Side-chain requirements of a minibinder against a YkuD domain-containing protein

The target was a YkuD domain-containing protein from Candidatus Contendobacter odensis, possibly a single domain of it. Its site consisted largely of β-strands bearing aliphatic and aromatic side chains, bordered by loops and short helical stretches.

Target sequence: MVACGYRYPGIAAPVNPSASGKALSRTLPAGQFLWEPQKAPQGPVSILVSGPDCRMYVYRNGVLIGEAEVQISDPRRPLGAGVFVVLDGVTHESSPLAPDRPKRRWMAVGLPSHNGQLPARHEIGERIHPPAQFSRLVYELLQPGATLMITDRPALPETRTQPGFRIMADS

The starting binder had 66 residues and met this site with two helices and an intervening strand.

Starting sequence: MKKKEKELLLFILELLQEFRKRIREKGAKVYTADGEEVEYSPEEVDKIFKRTLKRQEEAYLKKYDK

The two are predicted to dock like this:
Amino acid sequence: MVACGYRYPGIAAPVNPSASGKALSRTLPAGQFLWEPQKAPQGPVSILVSGPDCRMYVYRNGVLIGEAEVQISDPRRPLGAGVFVVLDGVTHESSPLAPDRPKRRWMAVGLPSHNGQLPARHEIGERIHPPAQFSRLVYELLQPGATLMITDRPALPETRTQPGFRIMADS
Amino acid sequence: MKKKEKELLLFILELLQEFRKRIREKGAKVYTADGEEVEYSPEEVDKIFKRTLKRQEEAYLKKYDK
Repeated sequence: MVACGYRYPGIAAPVNPSASGKALSRTLPAGQFLWEPQKAPQGPVSILVSGPDCRMYVYRNGVLIGEAEVQISDPRRPLGAGVFVVLDGVTHESSPLAPDRPKRRWMAVGLPSHNGQLPARHEIGERIHPPAQFSRLVYELLQPGATLMITDRPALPETRTQPGFRIMADS
Repeated sequence: MKKKEKELLLFILELLQEFRKRIREKGAKVYTADGEEVEYSPEEVDKIFKRTLKRQEEAYLKKYDK
């Protein structure tokens, strides 16, 4: 099974932790997610997608209120890194998170590489697929100032201990 | 579980600080989802991003510091 086949060029193929007694944080069943908005009913929203983790993490007011495994299309090609901030207003396009709702306006901040290559604007919505119910819940959290961060770095401690991964962010 | 949540939030804060550093050093580049539409000045972009970062840092310190 490859619910996520994401490969980062500088990382070896993931090793299945066969003896792990704490699989709760990495073993969400396919199509399932954690959603606990009552843990922080208000506050600033930050969303992180880690390609190597194949997961989306939703924070509100500094508290993890949501977590889902995501499917990443074309997983051998890195997502890159970037940050996106929700702006006021909507477009007349449909949202990839909630197809019956209008797409919010976003700005992209920062560049993923020195050679000036950026993710195509459609790749983010077309490549990252949370469970449909989760994506609708996330859409309803979005207000101006909410952030979405995408990284090719693993965020979970288990993933970060994998052999062959290096933290060589700048050169 | 709380260790995982703390570590992920620290990672998020680290990423936000890195992006803010890039914005301050190289200026802001603003793209819409369609690629070329820019309605906000770089100063407005920095203000939005800085406010978000500050709120997340405050939430972290309040919940996990000391």

All structures and outcomes were computed, and none was confirmed by experiment. Each variant was made from, and compared with, the best design so far; mutated positions always belong to the binder.

(1) The mutations p.Val45Tyr/p.Phe49Lys altered the second helix, where Val45 grazed target Met107 and Val109, and Phe49 rested on target Val83. The modelled interface deteriorated. No reliable pose emerged, perhaps because lysine brought charge to a hydrophobic patch, although the bulky tyrosine may have contributed.

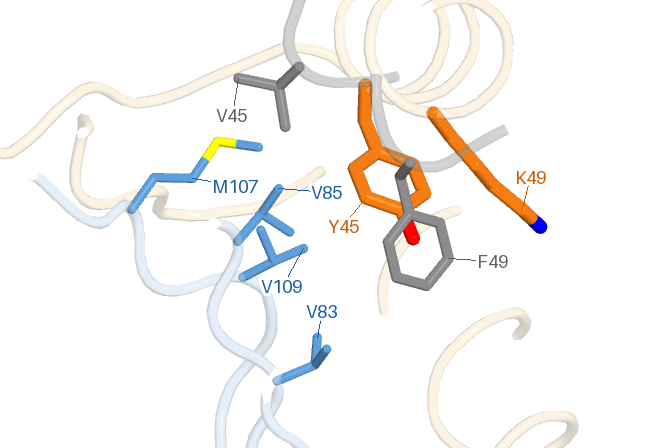
Mutations p.Val45Tyr/p.Phe49Lys, overlaid on the earlier pose near target Val83 and Met107, with old side chains gray, new ones orange and target residues blue. Dashes in these pictures mark polar contacts in a single prediction; the description keeps to bonds found in a majority of the models.

(2) In p.Phe11Gly/p.Lys29Ile, the first helix gave up a ring touching target Leu48, Thr151, Arg153 and Ala155; strand residue Lys29 had only brushed target Ala108 to Gly110. Predicted affinity decreased. The binder's placement became uncertain, plausibly because glycine removed packing and weakened the helix.

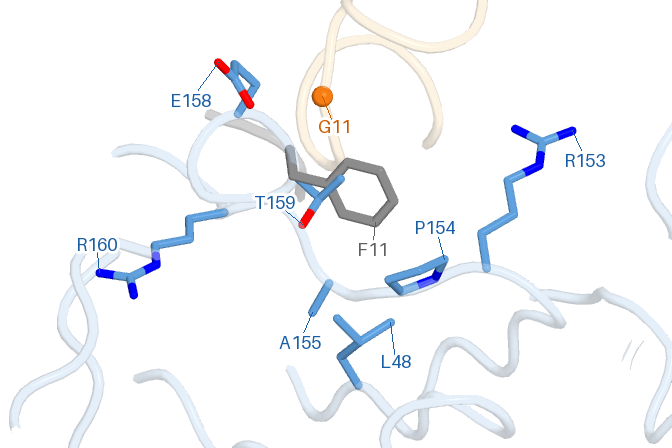
Mutation p.Phe11Gly beside target Leu48, Arg153 and Ala155.

(3) The pair p.Thr52Ala/p.Gln56Asn shortened two second-helix residues: Thr52 lay lightly against target Ser46, Gly145 and Thr147, and Gln56 hydrogen-bonded to Ser46. The modelled interface was essentially unchanged. Asn56 kept the bond and Ala52 remained marginal, suggesting little depended on their length.

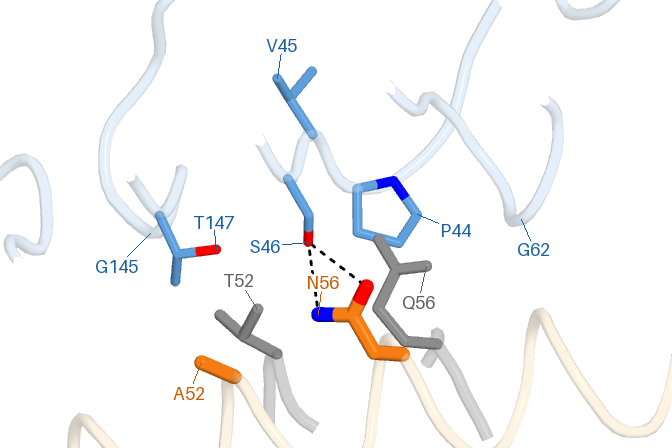
Mutations p.Thr52Ala/p.Gln56Asn near target Ser46, Gly145 and Thr147.

(4) The variant p.Phe11Gly/p.Tyr40Phe removed the ring over target Leu48 and the hydroxyl of loop residue Tyr40, which contacted target Leu87. It was computed to be unfavorable. Again no dependable pose was found, implicating the shared glycine without isolating it.

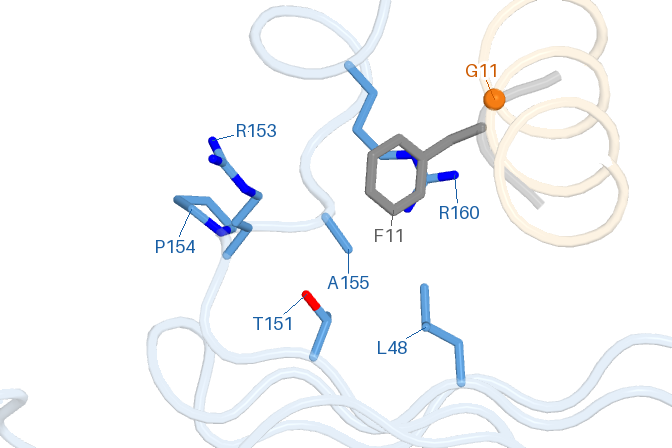
Mutation p.Phe11Gly near target Leu48, Thr151 and Arg153.

(5) With p.Met1Phe/p.Gln56Leu, the terminal methionine, which lacked a stable contact, was replaced along with the glutamine bonded to target Ser46. Predicted affinity stayed about level. Phe1 remained unengaged and Leu56 packed against Ser46, so the hydrogen bond appeared dispensable.

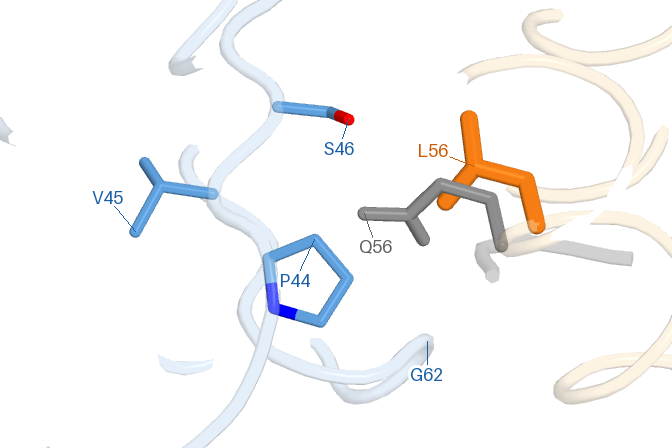
Mutation p.Gln56Leu beside target Pro44 and Ser46.

(6) In p.Leu9Tyr/p.Arg55Glu, first-helix Leu9 had contacted target Tyr59 and Gly62, with a backbone hydrogen bond to Tyr59, while second-helix Arg55 lay against target Pro44. The modelled interface improved greatly, and both mutations were carried forward. The new residues kept those packing partners, though the hydrogen bond disappeared. Binder Phe11 gained target Arg160, binder Phe49 gained target Met107, and binder Lys4 switched its salt bridge from target Glu67 to Glu158. The broader aromatic ring may have seated the helix better, but neither mutation was tested alone.

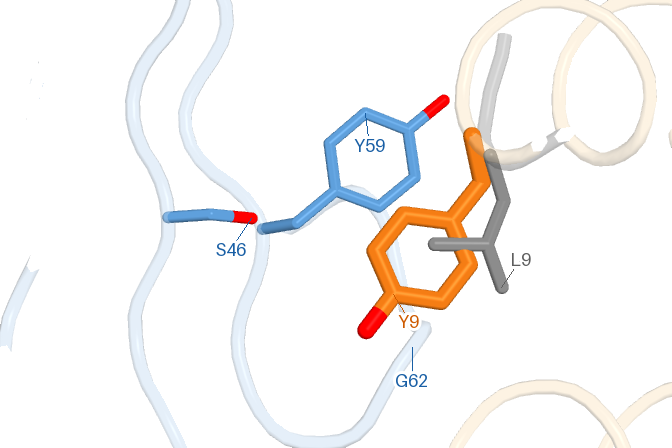
Mutation p.Leu9Tyr beside target Tyr59 and Gly62.

(7) The mutations p.Met1Gln/p.Tyr64Met involved the uncontacted Met1 and second-helix Tyr64, which hydrogen-bonded to the backbone of target Gly62. Predicted affinity decreased. Gln1 merely skimmed target Lys22 and Leu24, and Met64 found no lasting partner, making the lost bond a plausible cause.

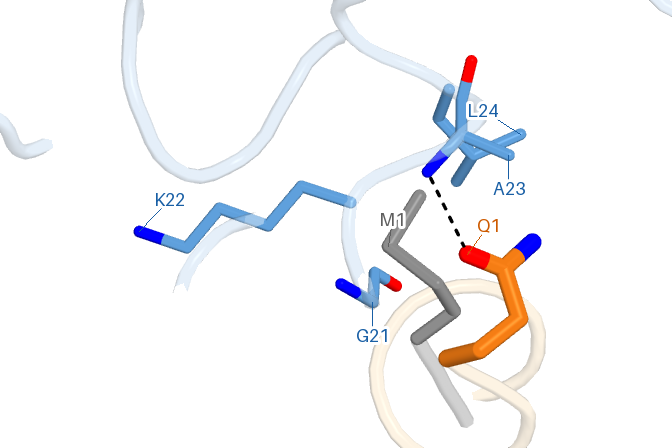
Mutation p.Met1Gln near target Lys22 and Leu24.

(8) The pair p.Ile12Arg/p.Phe49Ile replaced first-helix Ile12, set among target Leu48, Tyr59 and Met149, and Phe49, which now covered target Val83, Val85 and Met107. The result was computed to be strongly unfavorable. Arg12 lost Met149, and Ile49 reached only target Val83 and Val109. A charge in hydrophobic surroundings and a smaller side chain at 49 could both have been costly.

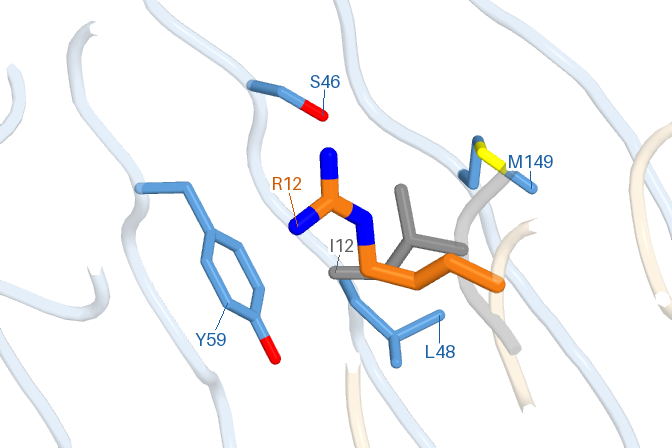
Mutation p.Ile12Arg among target Leu48, Tyr59 and Met149.

(9) In p.Leu8Phe/p.Tyr31Gln, first-helix Leu8 had nestled against target Tyr57, Tyr59 and Ala155, and strand residue Tyr31 against target Arg121. The modelled interface deteriorated sharply. Phe8 added target Leu48 and Gln31 formed a backbone bond with target Ala108, but the Arg121 contact vanished, as did binder Glu5's hydrogen bonds to target Tyr59 and Leu64. The larger ring may have displaced the helix.

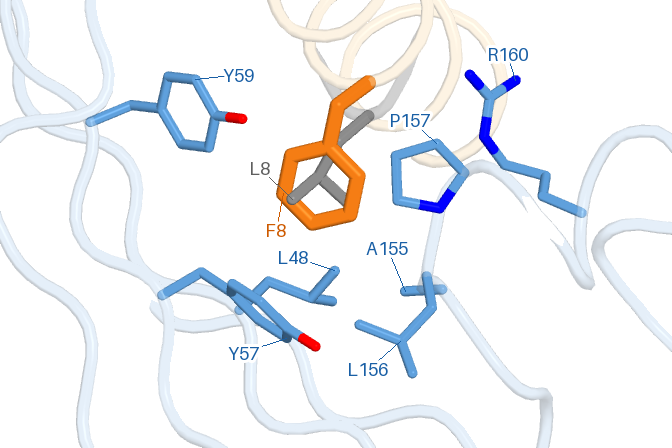
Mutation p.Leu8Phe among target Leu48, Tyr57 and Tyr59.

(10) The variant p.Lys4Tyr/p.Ile23Tyr changed both ends of the first helix: Lys4 touched target Pro157 and formed a salt bridge with Glu158, while Ile23 met target Val109. Predicted affinity hardly moved. Tyr4 packed against target Arg26 and Pro157 and hydrogen-bonded to Glu67; Tyr23 retained Val109. The salt bridge thus seemed replaceable.

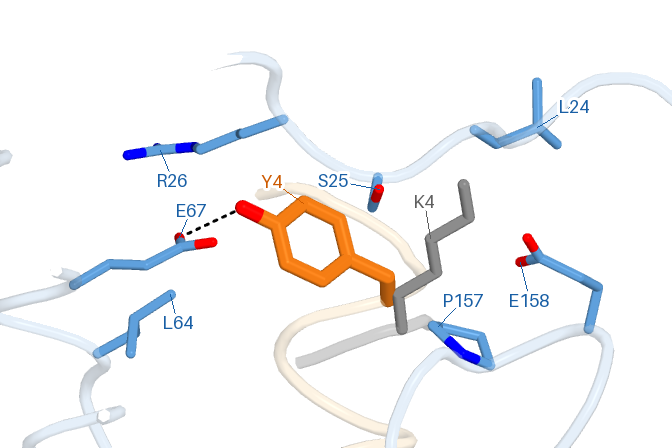
Mutation p.Lys4Tyr near target Arg26, Glu67 and Pro157.

(11) The mutations p.Glu14Gln/p.Leu16Phe lay midway along the first helix, where Glu14 had no persistent partner and Leu16 contacted target Met149. They were computed to be unfavorable. Gln14 reached target Phe165, and Phe16 added target Val83 and Thr147. These gains did not explain the decline, although crowding by the ring was possible.

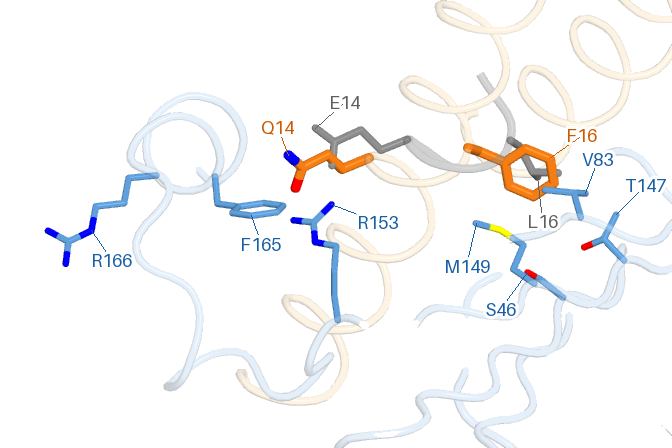
Mutations p.Glu14Gln/p.Leu16Phe near target Val83, Met149 and Phe165.

(12) In p.Phe19Ile/p.Val30Ile, first-helix Phe19 had spanned target Ala81, Gly82, Val83 and Leu111, and strand residue Val30 had touched target Met107. The modelled interface deteriorated. Ile30 kept its partner, but Ile19 lost Ala81 and Gly82, suggesting that a flat ring covered this shallow surface better.

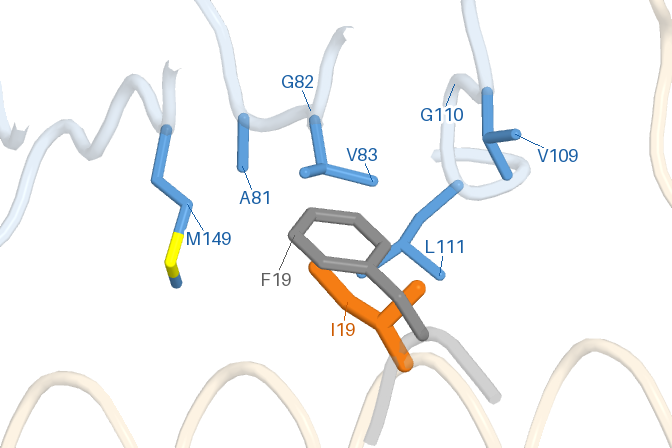
Mutation p.Phe19Ile near target Ala81, Gly82, Val83 and Leu111.

(13) The pair p.Glu5Phe/p.Leu16Phe replaced the leucine on target Met149 and first-helix Glu5, which packed against and hydrogen-bonded with target Tyr59 and Leu64. Predicted affinity decreased steeply. No trustworthy pose remained. Since Phe16 had allowed one in variant 11, losing the polar Glu5 side chain probably added to the damage.

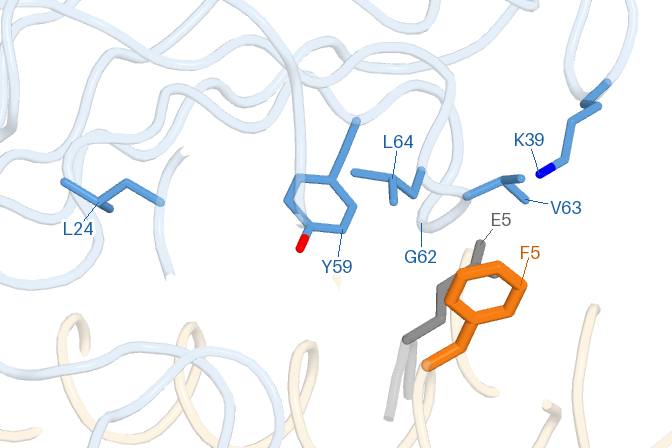
Mutation p.Glu5Phe near target Tyr59 and Leu64.

(14) With p.Leu16Val/p.Tyr64Thr, the side chains contacting target Met149 and the backbone of target Gly62 were both shortened. This was computed to be highly unfavorable. The complex could not be placed with confidence; presumably the shorter residues fell short of their partners.

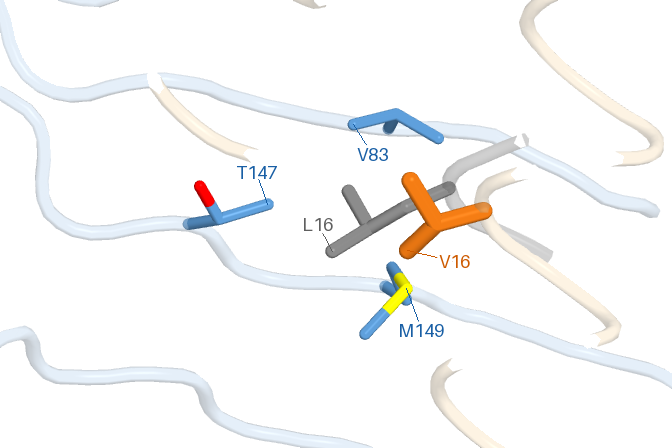
Mutation p.Leu16Val near target Val83, Thr147 and Met149.

(15) The conservative pair p.Ile12Leu/p.Glu14Asp altered the isoleucine among target Leu48, Tyr59 and Met149, and the unengaged Glu14. Predicted affinity decreased. Asp14 stayed free, while Leu12 kept Met149 but exchanged its other partners for target Ser46. Shape, and not hydrophobicity alone, appeared to matter here.

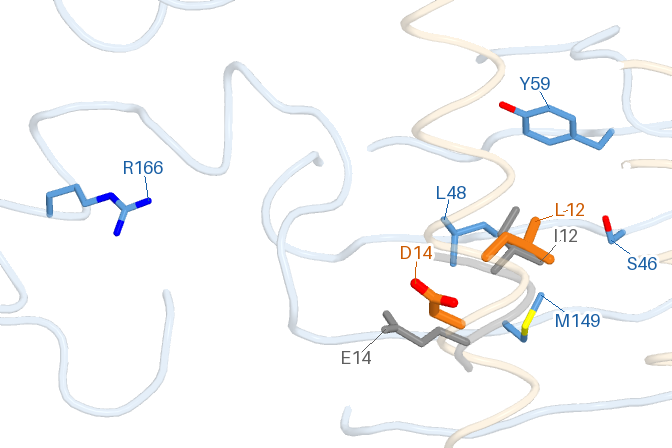
Mutations p.Ile12Leu/p.Glu14Asp near target Ser46, Leu48 and Met149.

(16) In p.Ile12Phe/p.Val45Met, the same isoleucine was enlarged together with Val45, which by then had no consistent contact. The modelled interface deteriorated markedly. Met45 reached target Met107, and Phe12 added target Ser46 and Thr147 but lost Tyr59. The ring may have been too large to sit where isoleucine had.

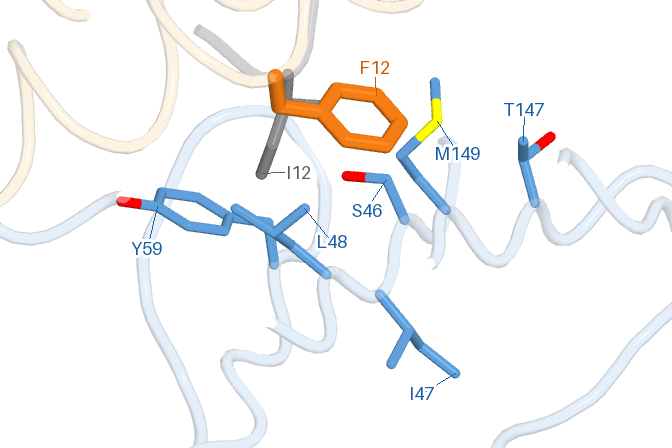
Mutation p.Ile12Phe among target Ser46, Leu48, Thr147 and Met149.

(17) The mutations p.Glu18Ile/p.Tyr31Lys replaced first-helix Glu18, salt-bridged to target Arg153, and Tyr31, which lay against target Arg121. They were computed to be unfavorable. Ile18 only grazed target Met168, and Lys31 made glancing contact with target Trp106 to Ala108 and Arg121. Losing an ion pair and placing lysine beside arginine were both plausible penalties.

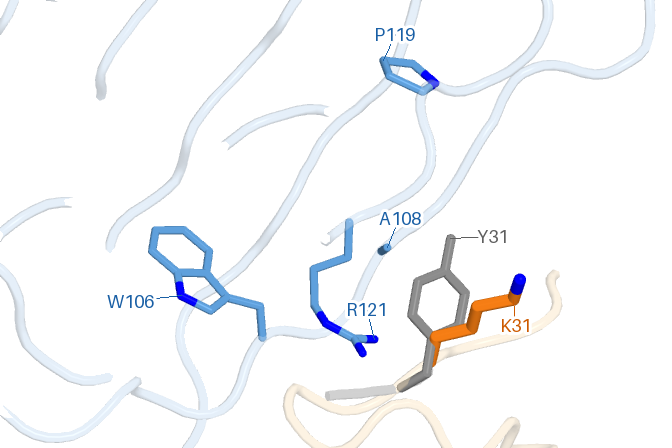
Mutation p.Tyr31Lys near target Trp106, Ala108 and Arg121.

(18) The variant p.Leu10Met/p.Leu16Val changed first-helix Leu10, which made no regular contact, and the leucine on target Met149. Predicted affinity decreased substantially. As in variant 14, the pose was unresolved, pointing toward the shared valine, which is shorter than leucine and less suited to helices.

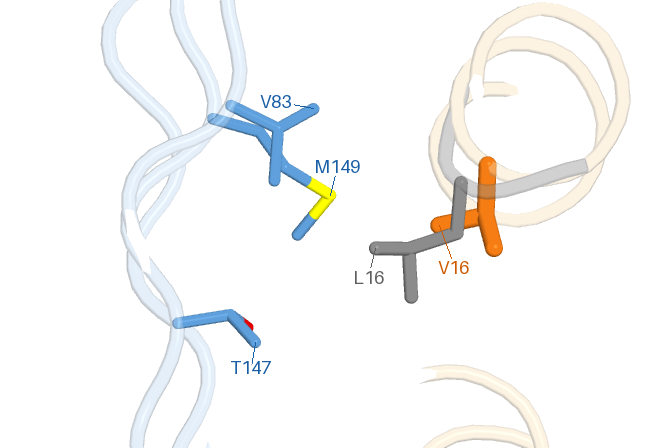
Mutation p.Leu16Val beside target Met149 and Val83.

(19) In p.Met1Ser/p.Lys4Glu, the free Met1 was replaced along with Lys4, the partner of target Pro157 and Glu158. The modelled interface improved considerably, and both mutations were retained. Ser1 remained unengaged and Glu4 only brushed target Ala23. Farther away, binder Lys29 gained a backbone bond with target Ala108, binder Tyr40 a hydrogen bond to target Arg105, and binder Ile48 contact with target Leu87. Local contacts did not explain the gain, though serine and glutamate can stabilize a helix's N-terminus.

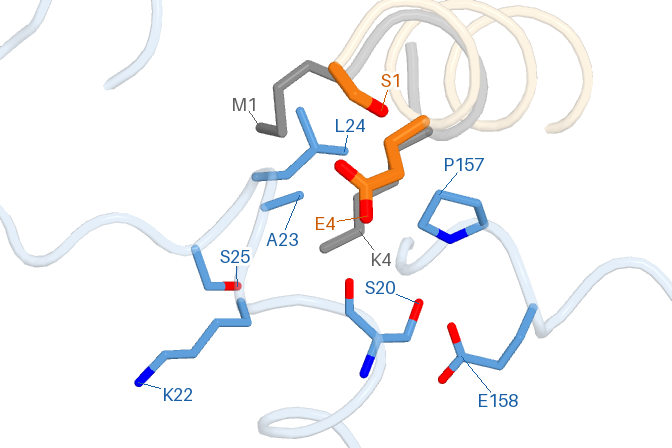
Mutations p.Met1Ser/p.Lys4Glu near target Ala23, Pro157 and Glu158.

The best design overall was variant 19, carrying p.Met1Ser/p.Lys4Glu/p.Leu9Tyr/p.Arg55Glu. Its interface was predicted with confidence and computed to be far more favorable than the starting one.

Final sequence: SKKEEKELYLFILELLQEFRKRIREKGAKVYTADGEEVEYSPEEVDKIFKRTLKEQEEAYLKKYDK

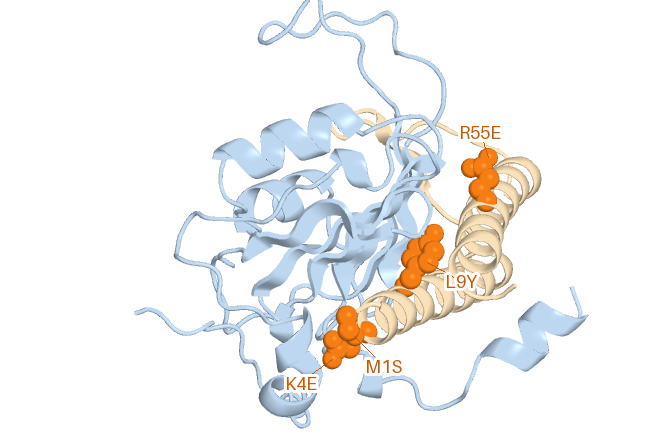
The final complex, with the target pale blue, the binder pale orange and side chains differing from the start as orange spheres.

Because mutations came in pairs, individual preferences remained inferences. The predictions favored a closely fitted hydrophobic face on the binder's first helix: Leu8, Ile12 and Leu16 against target Tyr57, Tyr59, Leu48 and Met149, with aromatic Phe11 near target Arg153 and Phe19 over target Ala81 to Val83. Binder Phe49 extended this face onto target Val83, Val85 and Met107. At the margins they favored binder Glu5 and Tyr64 as hydrogen-bonding partners, and an aromatic Tyr31 on a strand paired with the target's backbone. Binder Tyr9 with Glu55, and Ser1 with Glu4, were favored as pairs, while positions 23, 52 and 56 tolerated the changes tried. The predictions argued against charge at binder positions 12 and 49, larger rings at 8, 12 and 16, reshaping Ile12, and shrinking residues 11, 16, 19 or 49.